Fitting a minibinder to a surface of loops and exposed backbone

A protein surface that mixes greasy side chains, charges and exposed backbone poses an awkward chemical problem. A binder gains by covering the greasy parts, but every polar group it buries needs a partner to replace the water it loses. Here a 63-residue helical minibinder faces such a surface on a calcineurin-like phosphoesterase domain-containing protein from Sulfolobaceae.

The target sequence is: MAIMALITRLPCENSLIEKINSLNVDYVVGLGDVECPQFLRDFYGILGEMDNITTMKYLKNTGKLIESSFLTFSTNFSNITITHFPPRLEYGSLIVRNQILTNSPKIVFHGHSEVQKIYNLGLTKIVSIGSGEKGYYVIYDSNMNEIILKRSSH

The starting binder is: SRREELVRRFIKMYIKDKKENGGEFYNSSDEEIFEFFKERLVFYAKEMGLDAEAAEKEFEKVR

Structure prediction before any mutation:
């Protein structure tokens, strides 16, 4: 049971990093395209399409890389999935979309998209994190099964 | 096309990473960087429902 900050598309900028590091969370979960993860507290993450080999090697060598295309874990309330691409027909993941429609996880968080929102696909609640460059991030409290959409100043 | 756009983005990232990868602790050979981006291009092409074999062939021309 944990409280996590979910981020994606975060450039290596001091003010953004300091904001994320100031959050009262157990760990930070990257959903891809997070630059300079070595400066983020308690970070674990998947790769996105814009990540370079230096980022991959850092995460892999330090044991912080989530090597599958997505991670599913269970809480007392929900099965939670994280992934990079949105589960949609155009400019997204057809594979993840089909898995959601087949397996009906309760909540899916995804990166890649600039727009922060919550929507549904079948019985599944889909959460687009929003671009970290624009100050968007999401807090998930697994103890309360609570999703909190946040935006910092930019 | 979406495939061609994806391939162009990956070519740009490969070229950039090759230029920037000198002299650091995580130094990687040109071949290692090439294979890293090719593997990821193929993965994302498949995930997006694009022709991954065509994308791979297009990327190979940069070698």
């Amino acid at each position: 049971m944990a409280i996590m900050a979910l981020i994606t598309r975060l450039p290596c900028e001091n003010s953004l990093i300091e904001k994320i590091n100031s959050l009262n969370v157990d760990y930070v979960v990257g959903l891809g395209d997070v630059e300079c993860p070595q400066f983020l507290r308690d970070f674990y993450g998947i790769l996105g399409e814009m990540d370079n080999i230096t980022t991959m090697k850092y995460l892999k060598n330090t044991g912080k890389l989530i090597e599958s295309s997505f991670l599913t874990f269970s809480t007392n309330f929900s099965n939670i999935t994280i992934t990079h691409f949105p589960p949609r027909l155009e400019y997204g993941s057809l594979i993840v979309r089909n898995q959601i429609l087949t397996n009906s996880p309760k909540i899916v968080f995804h990166g890649h998209s600039e727009v922060q929102k919550i929507y549904n696909l079948g019985l599944t609640k889909i959460v687009s994190i929003g671009s970290g460059e624009k100050g968007y991030y999401v807090i998930y409290d697994s103890n309360m099964n609570e999703i909190i959409l946040k935006r910092s100043s930019h | 096309s979406r495939r061609e756009e994806l391939v162009r983005r990956f070519i740009k990232m490969y070229i950039k990473d090759k230029k920037e990868n000198g002299g650091e602790f995580y130094n990687s050979s040109d071949e290692e960087i090439f294979e890293f981006f090719k593997e990821r291009l193929v993965f994302y092409a498949k995930e997006m429902g694009l022709d991954a074999e065509a994308a791979e062939k297009e990327f190979e021309k940069v070698r």

All structures, and all verdicts on whether binding rises or falls, come from computation rather than measurement. Each variant is built on the best design so far and compared with it, and swaps carry forward only when the variant wins. Every swap is in the binder.

What follows from swapping phenylalanine 10 to methionine and phenylalanine 36 to tyrosine? Phe10 rests on target Glu49, and Phe36 on target Asn52, Ile53 and Met56. Predicted binding improves, and both swaps stay. Met10 only grazes Glu49, while Tyr36 keeps the old packing and adds a hydrogen bond to the target's Asp51 backbone. That bond is a plausible reason, though neither swap is tried alone.

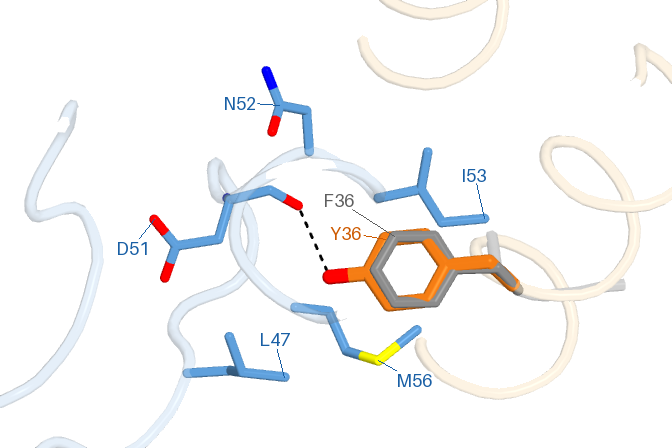
Phenylalanine 36 to tyrosine near target Asp51, Asn52, Ile53 and Met56, with the old side chain gray, the new one orange and target residues blue. In every panel, a dashed line is a polar contact in that particular model; the discussion ignores those that don't recur across predictions.

Should we worry about isoleucine 33 to aspartate with glutamate 47 to aspartate? Ile33 touches target Ile53, while Glu47 hydrogen-bonds to target Ser93 and the Leu94 backbone and leans on Ile95. Yes, binding is predicted to worsen sharply. Asp33 forms a salt bridge with target Lys57 and Asp47 adds backbone hydrogen bonds, but the binder shifts. Losing the greasy contact with Ile53, or pulling a shorter acid into place, may cost more than those bonds repay.

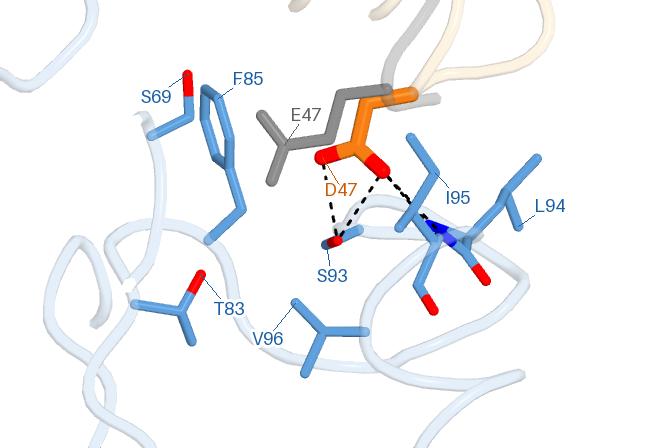
Glutamate 47 to aspartate beside target Ser93, Leu94 and Ile95.

Is it favorable to change asparagine 27 to serine, tyrosine 44 to phenylalanine and glutamate 47 to leucine? Asn27 brushes target Lys57. Tyr44 lies on target Phe85 and hydrogen-bonds to the Gly48 and Glu49 backbone, and Glu47 holds target Ser93. No, the prediction is very unfavorable. No reliable binding arrangement emerges, perhaps because two neighboring side chains lose their hydrogen-bonding groups together.

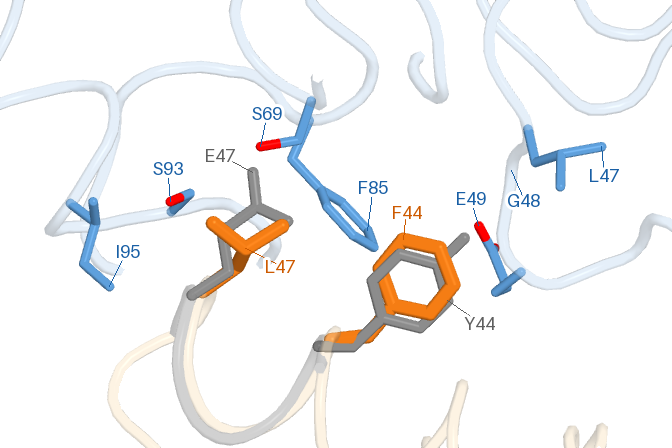
Glutamate 47 to leucine and tyrosine 44 to phenylalanine near target Gly48, Glu49, Phe85 and Ser93.

Does binding get better or worse with arginine 2 to asparagine and arginine 40 to aspartate? Arg2 hydrogen-bonds to the target's Leu89 backbone, and Arg40 lies against target Leu47. Much worse, by prediction, and the binder cannot be placed with confidence. Both replacements are short, and Asp40 may also put negative charge uncomfortably near the target's backbone oxygens.

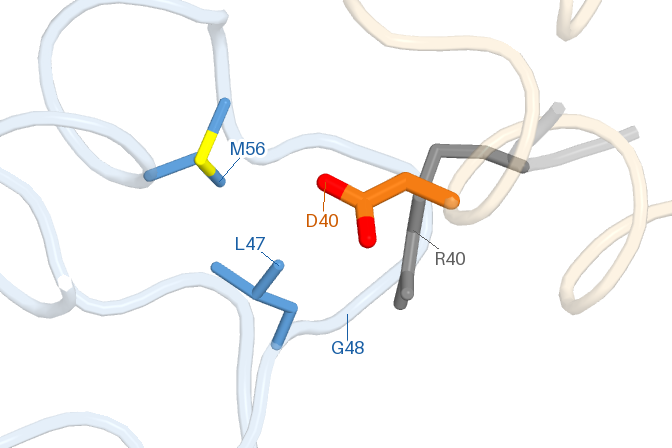
Arginine 40 to aspartate, overlaid on the earlier design's pose, near target Leu47, Gly48 and Met56.

Would arginine 40 to glutamine plus tyrosine 44 to phenylalanine help or hurt? These residues meet adjoining parts of one target loop, Arg40 at Leu47 and Tyr44 at Gly48 and Glu49. The pair is expected to hurt badly. Gln40 hardly reaches the loop, Phe44 packs but cannot bond to its backbone, and the binder moves. Arginine's reach and tyrosine's hydroxyl may both help hold it in position.

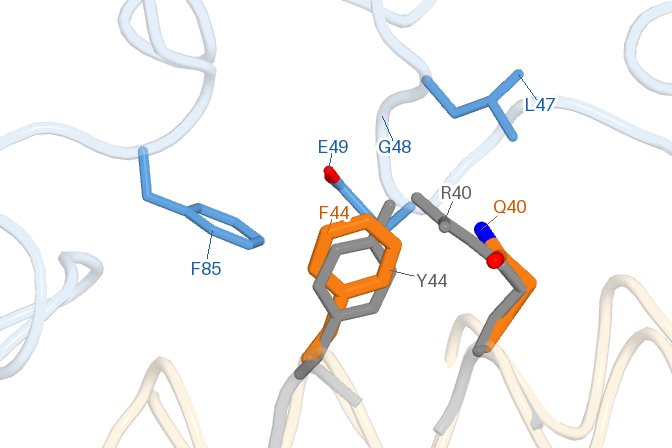
Tyrosine 44 to phenylalanine and arginine 40 to glutamine beside target Leu47, Gly48, Glu49 and Phe85.

What comes of glutamate 5 to isoleucine, tyrosine 44 to lysine and lysine 46 to leucine? Glu5 touches target Tyr91, Tyr44 bonds to the target's loop backbone, and Lys46 skims target Ile95. Predicted binding falls. Ile5 and Leu46 make much the same contacts as before. Lys44 reaches target Glu49 and Phe85 but forms no salt bridge, so it seems to give up the backbone bonds for little return.

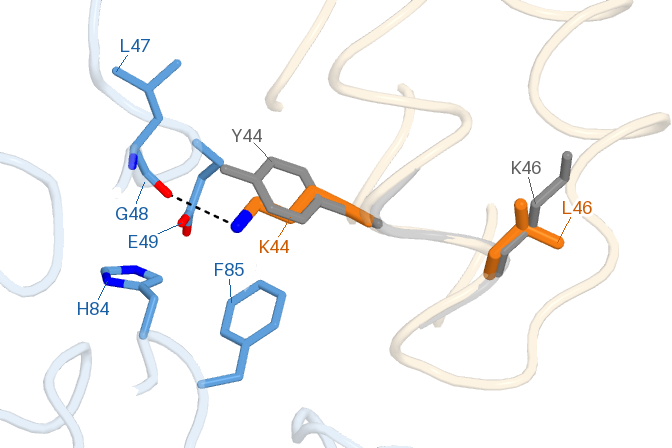
Tyrosine 44 to lysine and lysine 46 to leucine, with target Gly48, Glu49 and Phe85.

Is there cause for concern in asparagine 27 to aspartate, tyrosine 36 to threonine and lysine 46 to leucine? Asn27 and Lys46 sit at the interface's fringe, whereas Tyr36 covers target Asn52, Ile53 and Met56 and bonds to the Asp51 backbone. Yes, the computed loss is large, with no convincing complex. Thr36 is the likeliest cause, since its hydroxyl sits on a side chain too short to stand in for tyrosine.

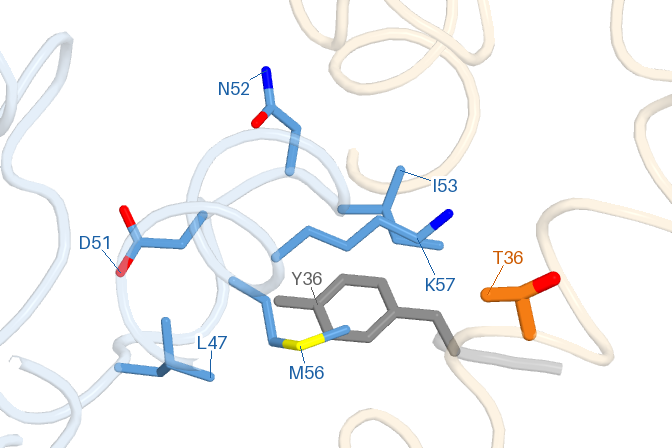
Tyrosine 36 to threonine, overlaid on the earlier design's pose, near target Asp51, Asn52, Ile53 and Met56.

Could arginine 9 to valine, glutamate 32 to tryptophan and tyrosine 44 to histidine be favorable? Arg9 makes a salt bridge with target Glu49, Glu32 makes one with target Lys57, and Tyr44 fits between target Glu49 and Phe85. No, the variant is predicted to be far weaker, and its placement is uncertain. Removing both charge pairs while shortening residue 44 probably strips away too much, although the blame cannot be divided.

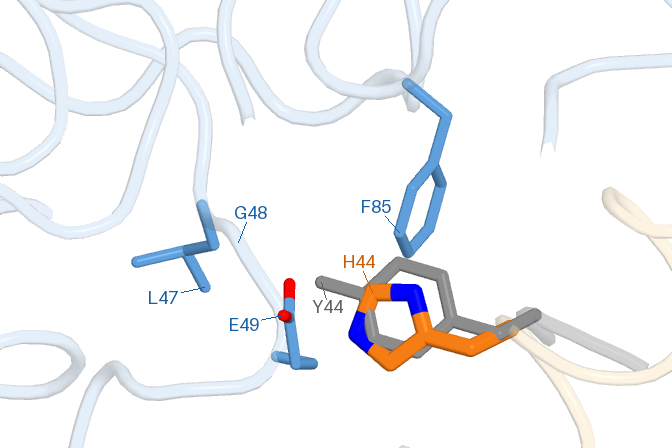
Tyrosine 44 to histidine beside target Leu47, Gly48, Glu49 and Phe85.

Which way does binding go with tyrosine 26 to tryptophan, serine 28 to tyrosine and glutamate 32 to lysine? All three meet target Lys57: Tyr26 by packing, Ser28 by a hydrogen bond and Glu32 by a salt bridge. Down, according to the prediction. Trp26 loses steady contact, Tyr28 packs without bonding, and Lys32 only brushes target Ile53. The target's lysine appears to miss its polar partners.

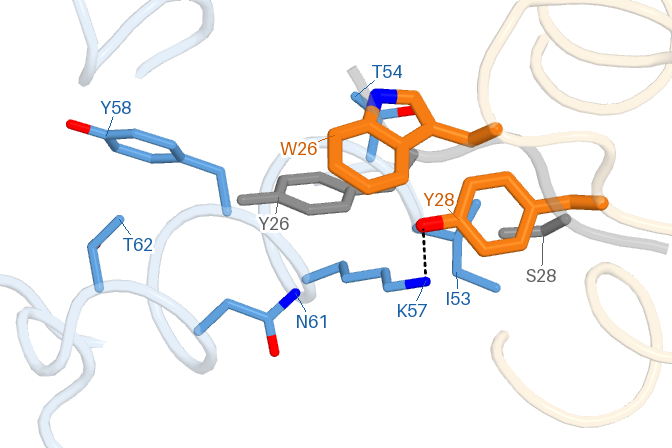
Serine 28 to tyrosine and tyrosine 26 to tryptophan near target Ile53, Lys57, Tyr58 and Asn61.

Would serine 1 to methionine, asparagine 27 to serine and methionine 48 to leucine make a better binder or a worse one? Ser1 has no lasting contact, Asn27 grazes target Lys57, and Met48 rests on target Phe85 and Tyr91. Better, by prediction, so this becomes the best design so far. Met1 settles against target Glu49, Phe85 and His112, and its backbone bonds to that of target Tyr91. Leu48 covers target Phe85 and Gly92, while Ser27 stays peripheral. The newly engaged chain end may explain the gain, but the swaps are not separated.

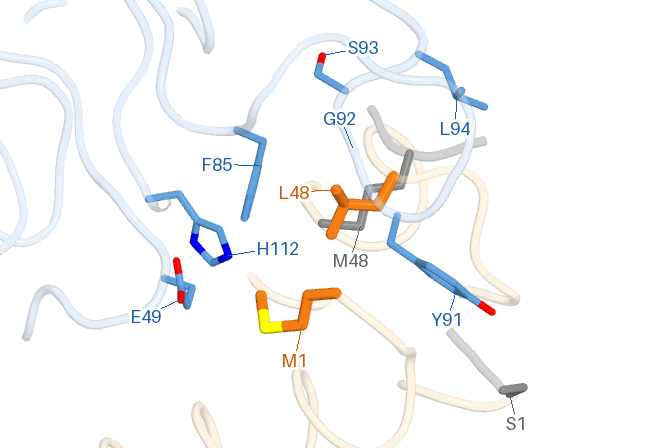
Methionine 48 to leucine and serine 1 to methionine among target Glu49, Phe85, Tyr91, Gly92 and His112.

What is the effect of aspartate 17 to tyrosine with leucine 48 to methionine? Asp17 touches target Asn52 and bonds to the Ile53 backbone, and Leu48 lies on target Phe85 and Gly92. Modelled binding is reduced. Tyr17 bonds to the target's Met50 backbone instead, Met48 misses Gly92, and the binder's Met1 loses its packing. Aspartate may be better suited to capping the target helix that begins at Ile53.

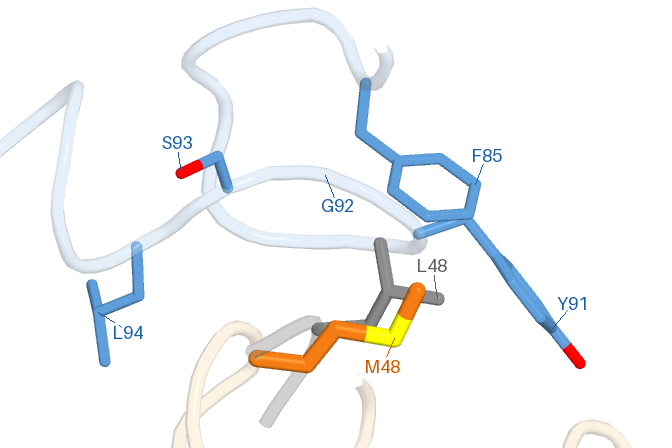
Leucine 48 to methionine near target Phe85, Tyr91 and Gly92.

Are arginine 2 to phenylalanine and serine 28 to methionine a risk? Arg2 now packs and hydrogen-bonds with target Tyr91, and Ser28 bonds to target Lys57. Yes, binding is expected to weaken. Both new side chains keep the packing but lose the hydrogen bonds, and the binder's Met1 slips from its contacts. Extra hydrophobic bulk seems a poor trade here.

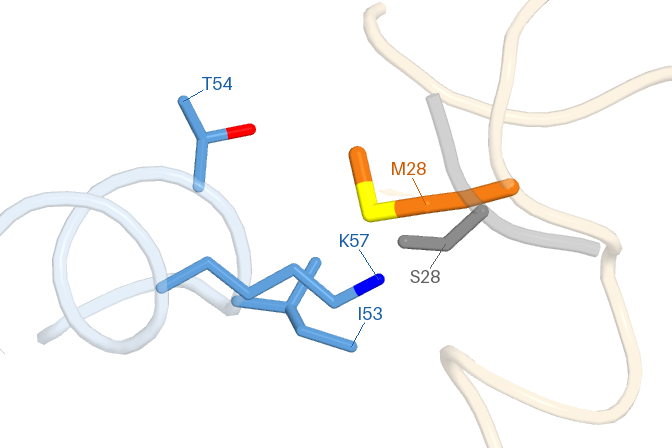
Serine 28 to methionine beside target Ile53, Thr54 and Lys57.

Is the combination of glutamate 24 to aspartate, phenylalanine 37 to tyrosine and leucine 48 to lysine a good one? Glu24 skims target Thr54, Phe37 touches target Asn52, and Leu48 covers target Phe85 and Gly92. No, it is predicted to be unfavorable. Yet every new residue finds a polar partner on the target: Asp24 at Thr54, Tyr37 at the Ile53 backbone and Lys48 at Glu49. These gains may be outweighed by placing a charge against Phe85 and dislodging the binder's Met1.

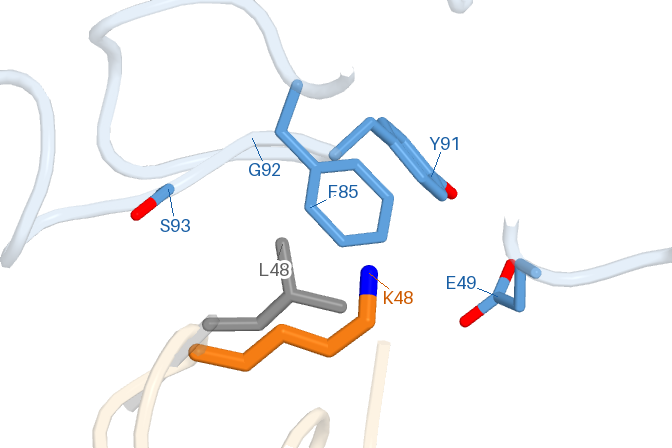
Leucine 48 to lysine near target Glu49, Phe85 and Gly92.

Does binding rise or fall with leucine 6 to isoleucine, serine 29 to threonine and arginine 40 to glutamine? Leu6 touches target Glu49, Ser29 has no steady partner, and Arg40 meets target Leu47. The computed binding falls. Thr29 stays free, and Gln40 again barely reaches Leu47. Ile6 spreads onto target Phe85 and His112 as the binder's Met1 loses contacts, suggesting that the two compete for space.

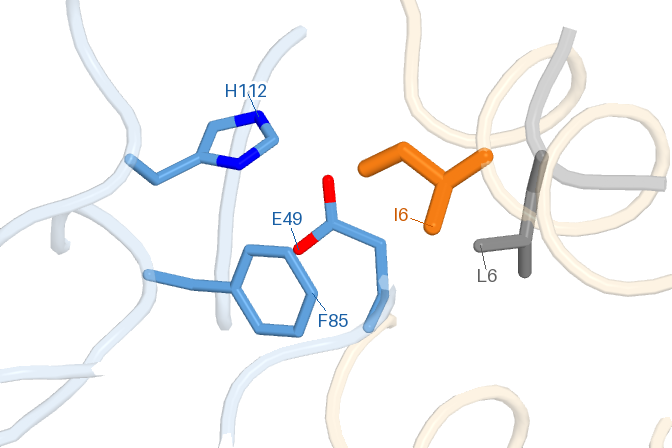
Leucine 6 to isoleucine beside target Glu49, Phe85 and His112.

Suppose we swap glycine 22 to proline, tyrosine 44 to phenylalanine and glutamate 47 to leucine: better or worse? Gly22 stays clear of the target, Tyr44 now bonds to the target's Leu47 and Gly48 backbone, and Glu47 grips target Ser93 and Leu94. Far worse, the prediction says. Phe44 retains only packing, Leu47 of the binder keeps a backbone bond to Ser93 but loses Leu94, and the binder shifts. Besides these polar losses, Pro22 may strain its own loop.

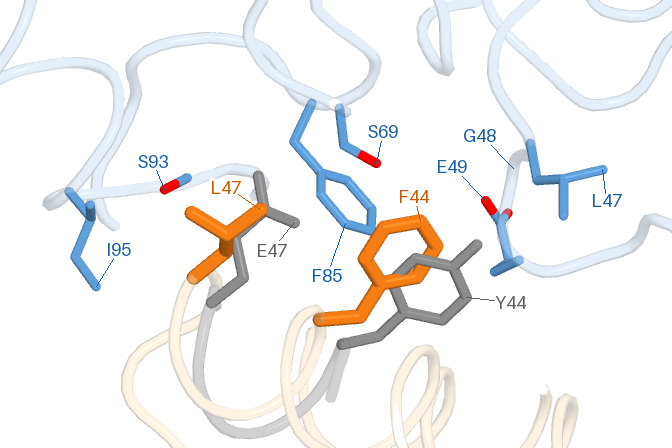
Glutamate 47 to leucine and tyrosine 44 to phenylalanine near target Leu47, Gly48, Ser93 and Ile95.

How do tyrosine 44 to isoleucine and leucine 48 to alanine affect binding? Both original residues press on target Phe85, and Tyr44 also bonds to the target's loop backbone. Predicted binding drops. Ile44 still touches target Glu49 and Phe85 without those bonds, and Ala48 no longer reaches Phe85. The smaller pair probably leaves this patch underfilled.

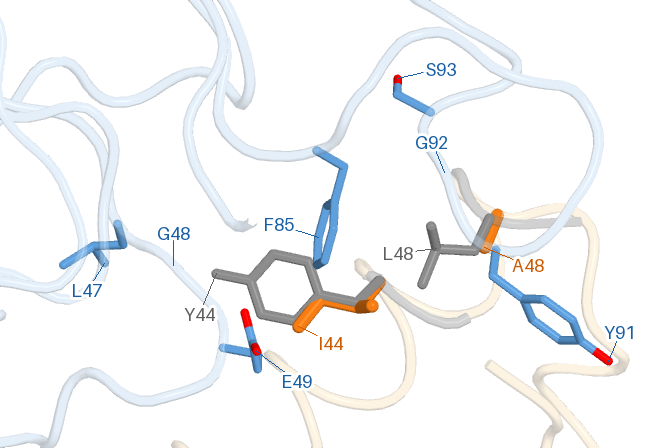
Tyrosine 44 to isoleucine and leucine 48 to alanine around target Glu49, Phe85 and Gly92.

Should isoleucine 15 to valine, tyrosine 44 to phenylalanine and glutamate 47 to leucine make us nervous? Ile15 has no steady target contact, while the other two hydrogen-bond to target loops. Yes, binding is modelled as weaker. Val15 stays out of the interface, Phe44 packs as tyrosine does, and the new leucine nestles against target Phe85, Ile95 and Val96. That greasy contact apparently cannot replace the missing hydrogen bonds.

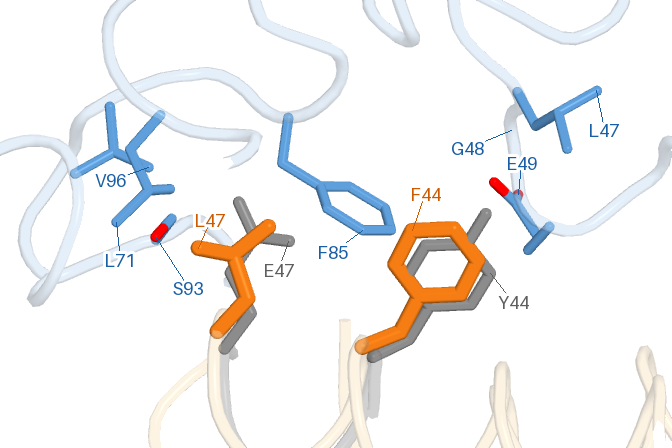
Glutamate 47 to leucine and tyrosine 44 to phenylalanine near target Gly48, Phe85, Ser93 and Val96.

Is arginine 2 to threonine with glutamate 47 to leucine a favorable change? Arg2 holds target Tyr91, and Glu47 holds target Ser93 and Leu94. No, the predicted loss is large. Thr2 lets go, the binder's Met1 loses contacts, and the leucine packs on target Phe85, Ser93 and Ile95 without a side-chain hydrogen bond. Keeping Tyr44 does not rescue the variant, so position 2, position 47 or both seem to matter in their own right.

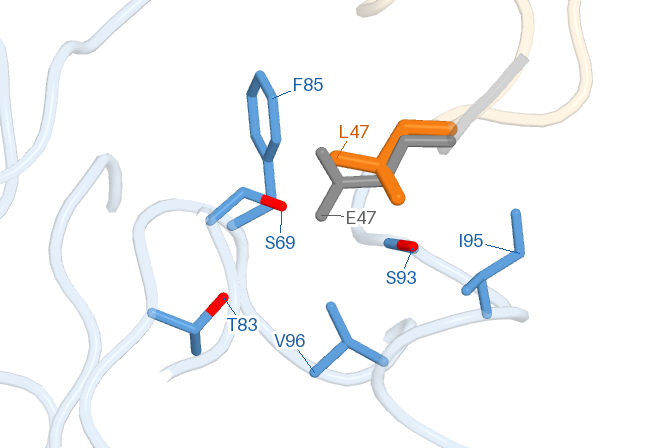
Glutamate 47 to leucine beside target Phe85, Ser93, Ile95 and Val96.

The best design overall carries Met1, Met10, Ser27, Tyr36 and Leu48. It is predicted to bind far better than the start, with a confidently modelled interface.

Its sequence is: MRREELVRRMIKMYIKDKKENGGEFYSSSDEEIFEYFKERLVFYAKELGLDAEAAEKEFEKVR

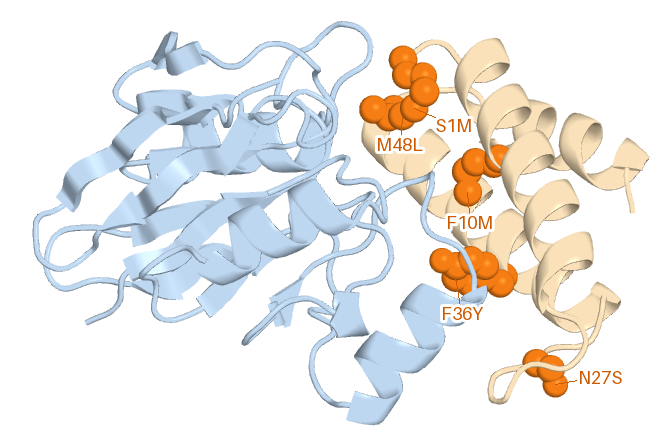
The whole final complex, with the target pale blue, the binder pale orange and side chains that differ from the start as orange spheres.

The predictions favor side chains that pack and hydrogen-bond at once. Tyrosines at binder positions 36 and 44 cover the target while reaching its exposed backbone, and glutamate at 47 engages target Ser93. Met1 and Leu48 supply hydrophobic cover for target Phe85, while long arginines at 2 and 40 reach target Tyr91 and Leu47. Polar partners complete the fit: Arg9 for target Glu49, Asp17 for the target's Ile53 backbone, and Ser28 and Glu32 for target Lys57.

Since the swaps come in groups, these preferences are inferences. They argue against shortening those key side chains, trading their polar groups for grease, or disturbing Met1. They also warn against trusting a new hydrogen bond or salt bridge that comes at the expense of the surrounding fit.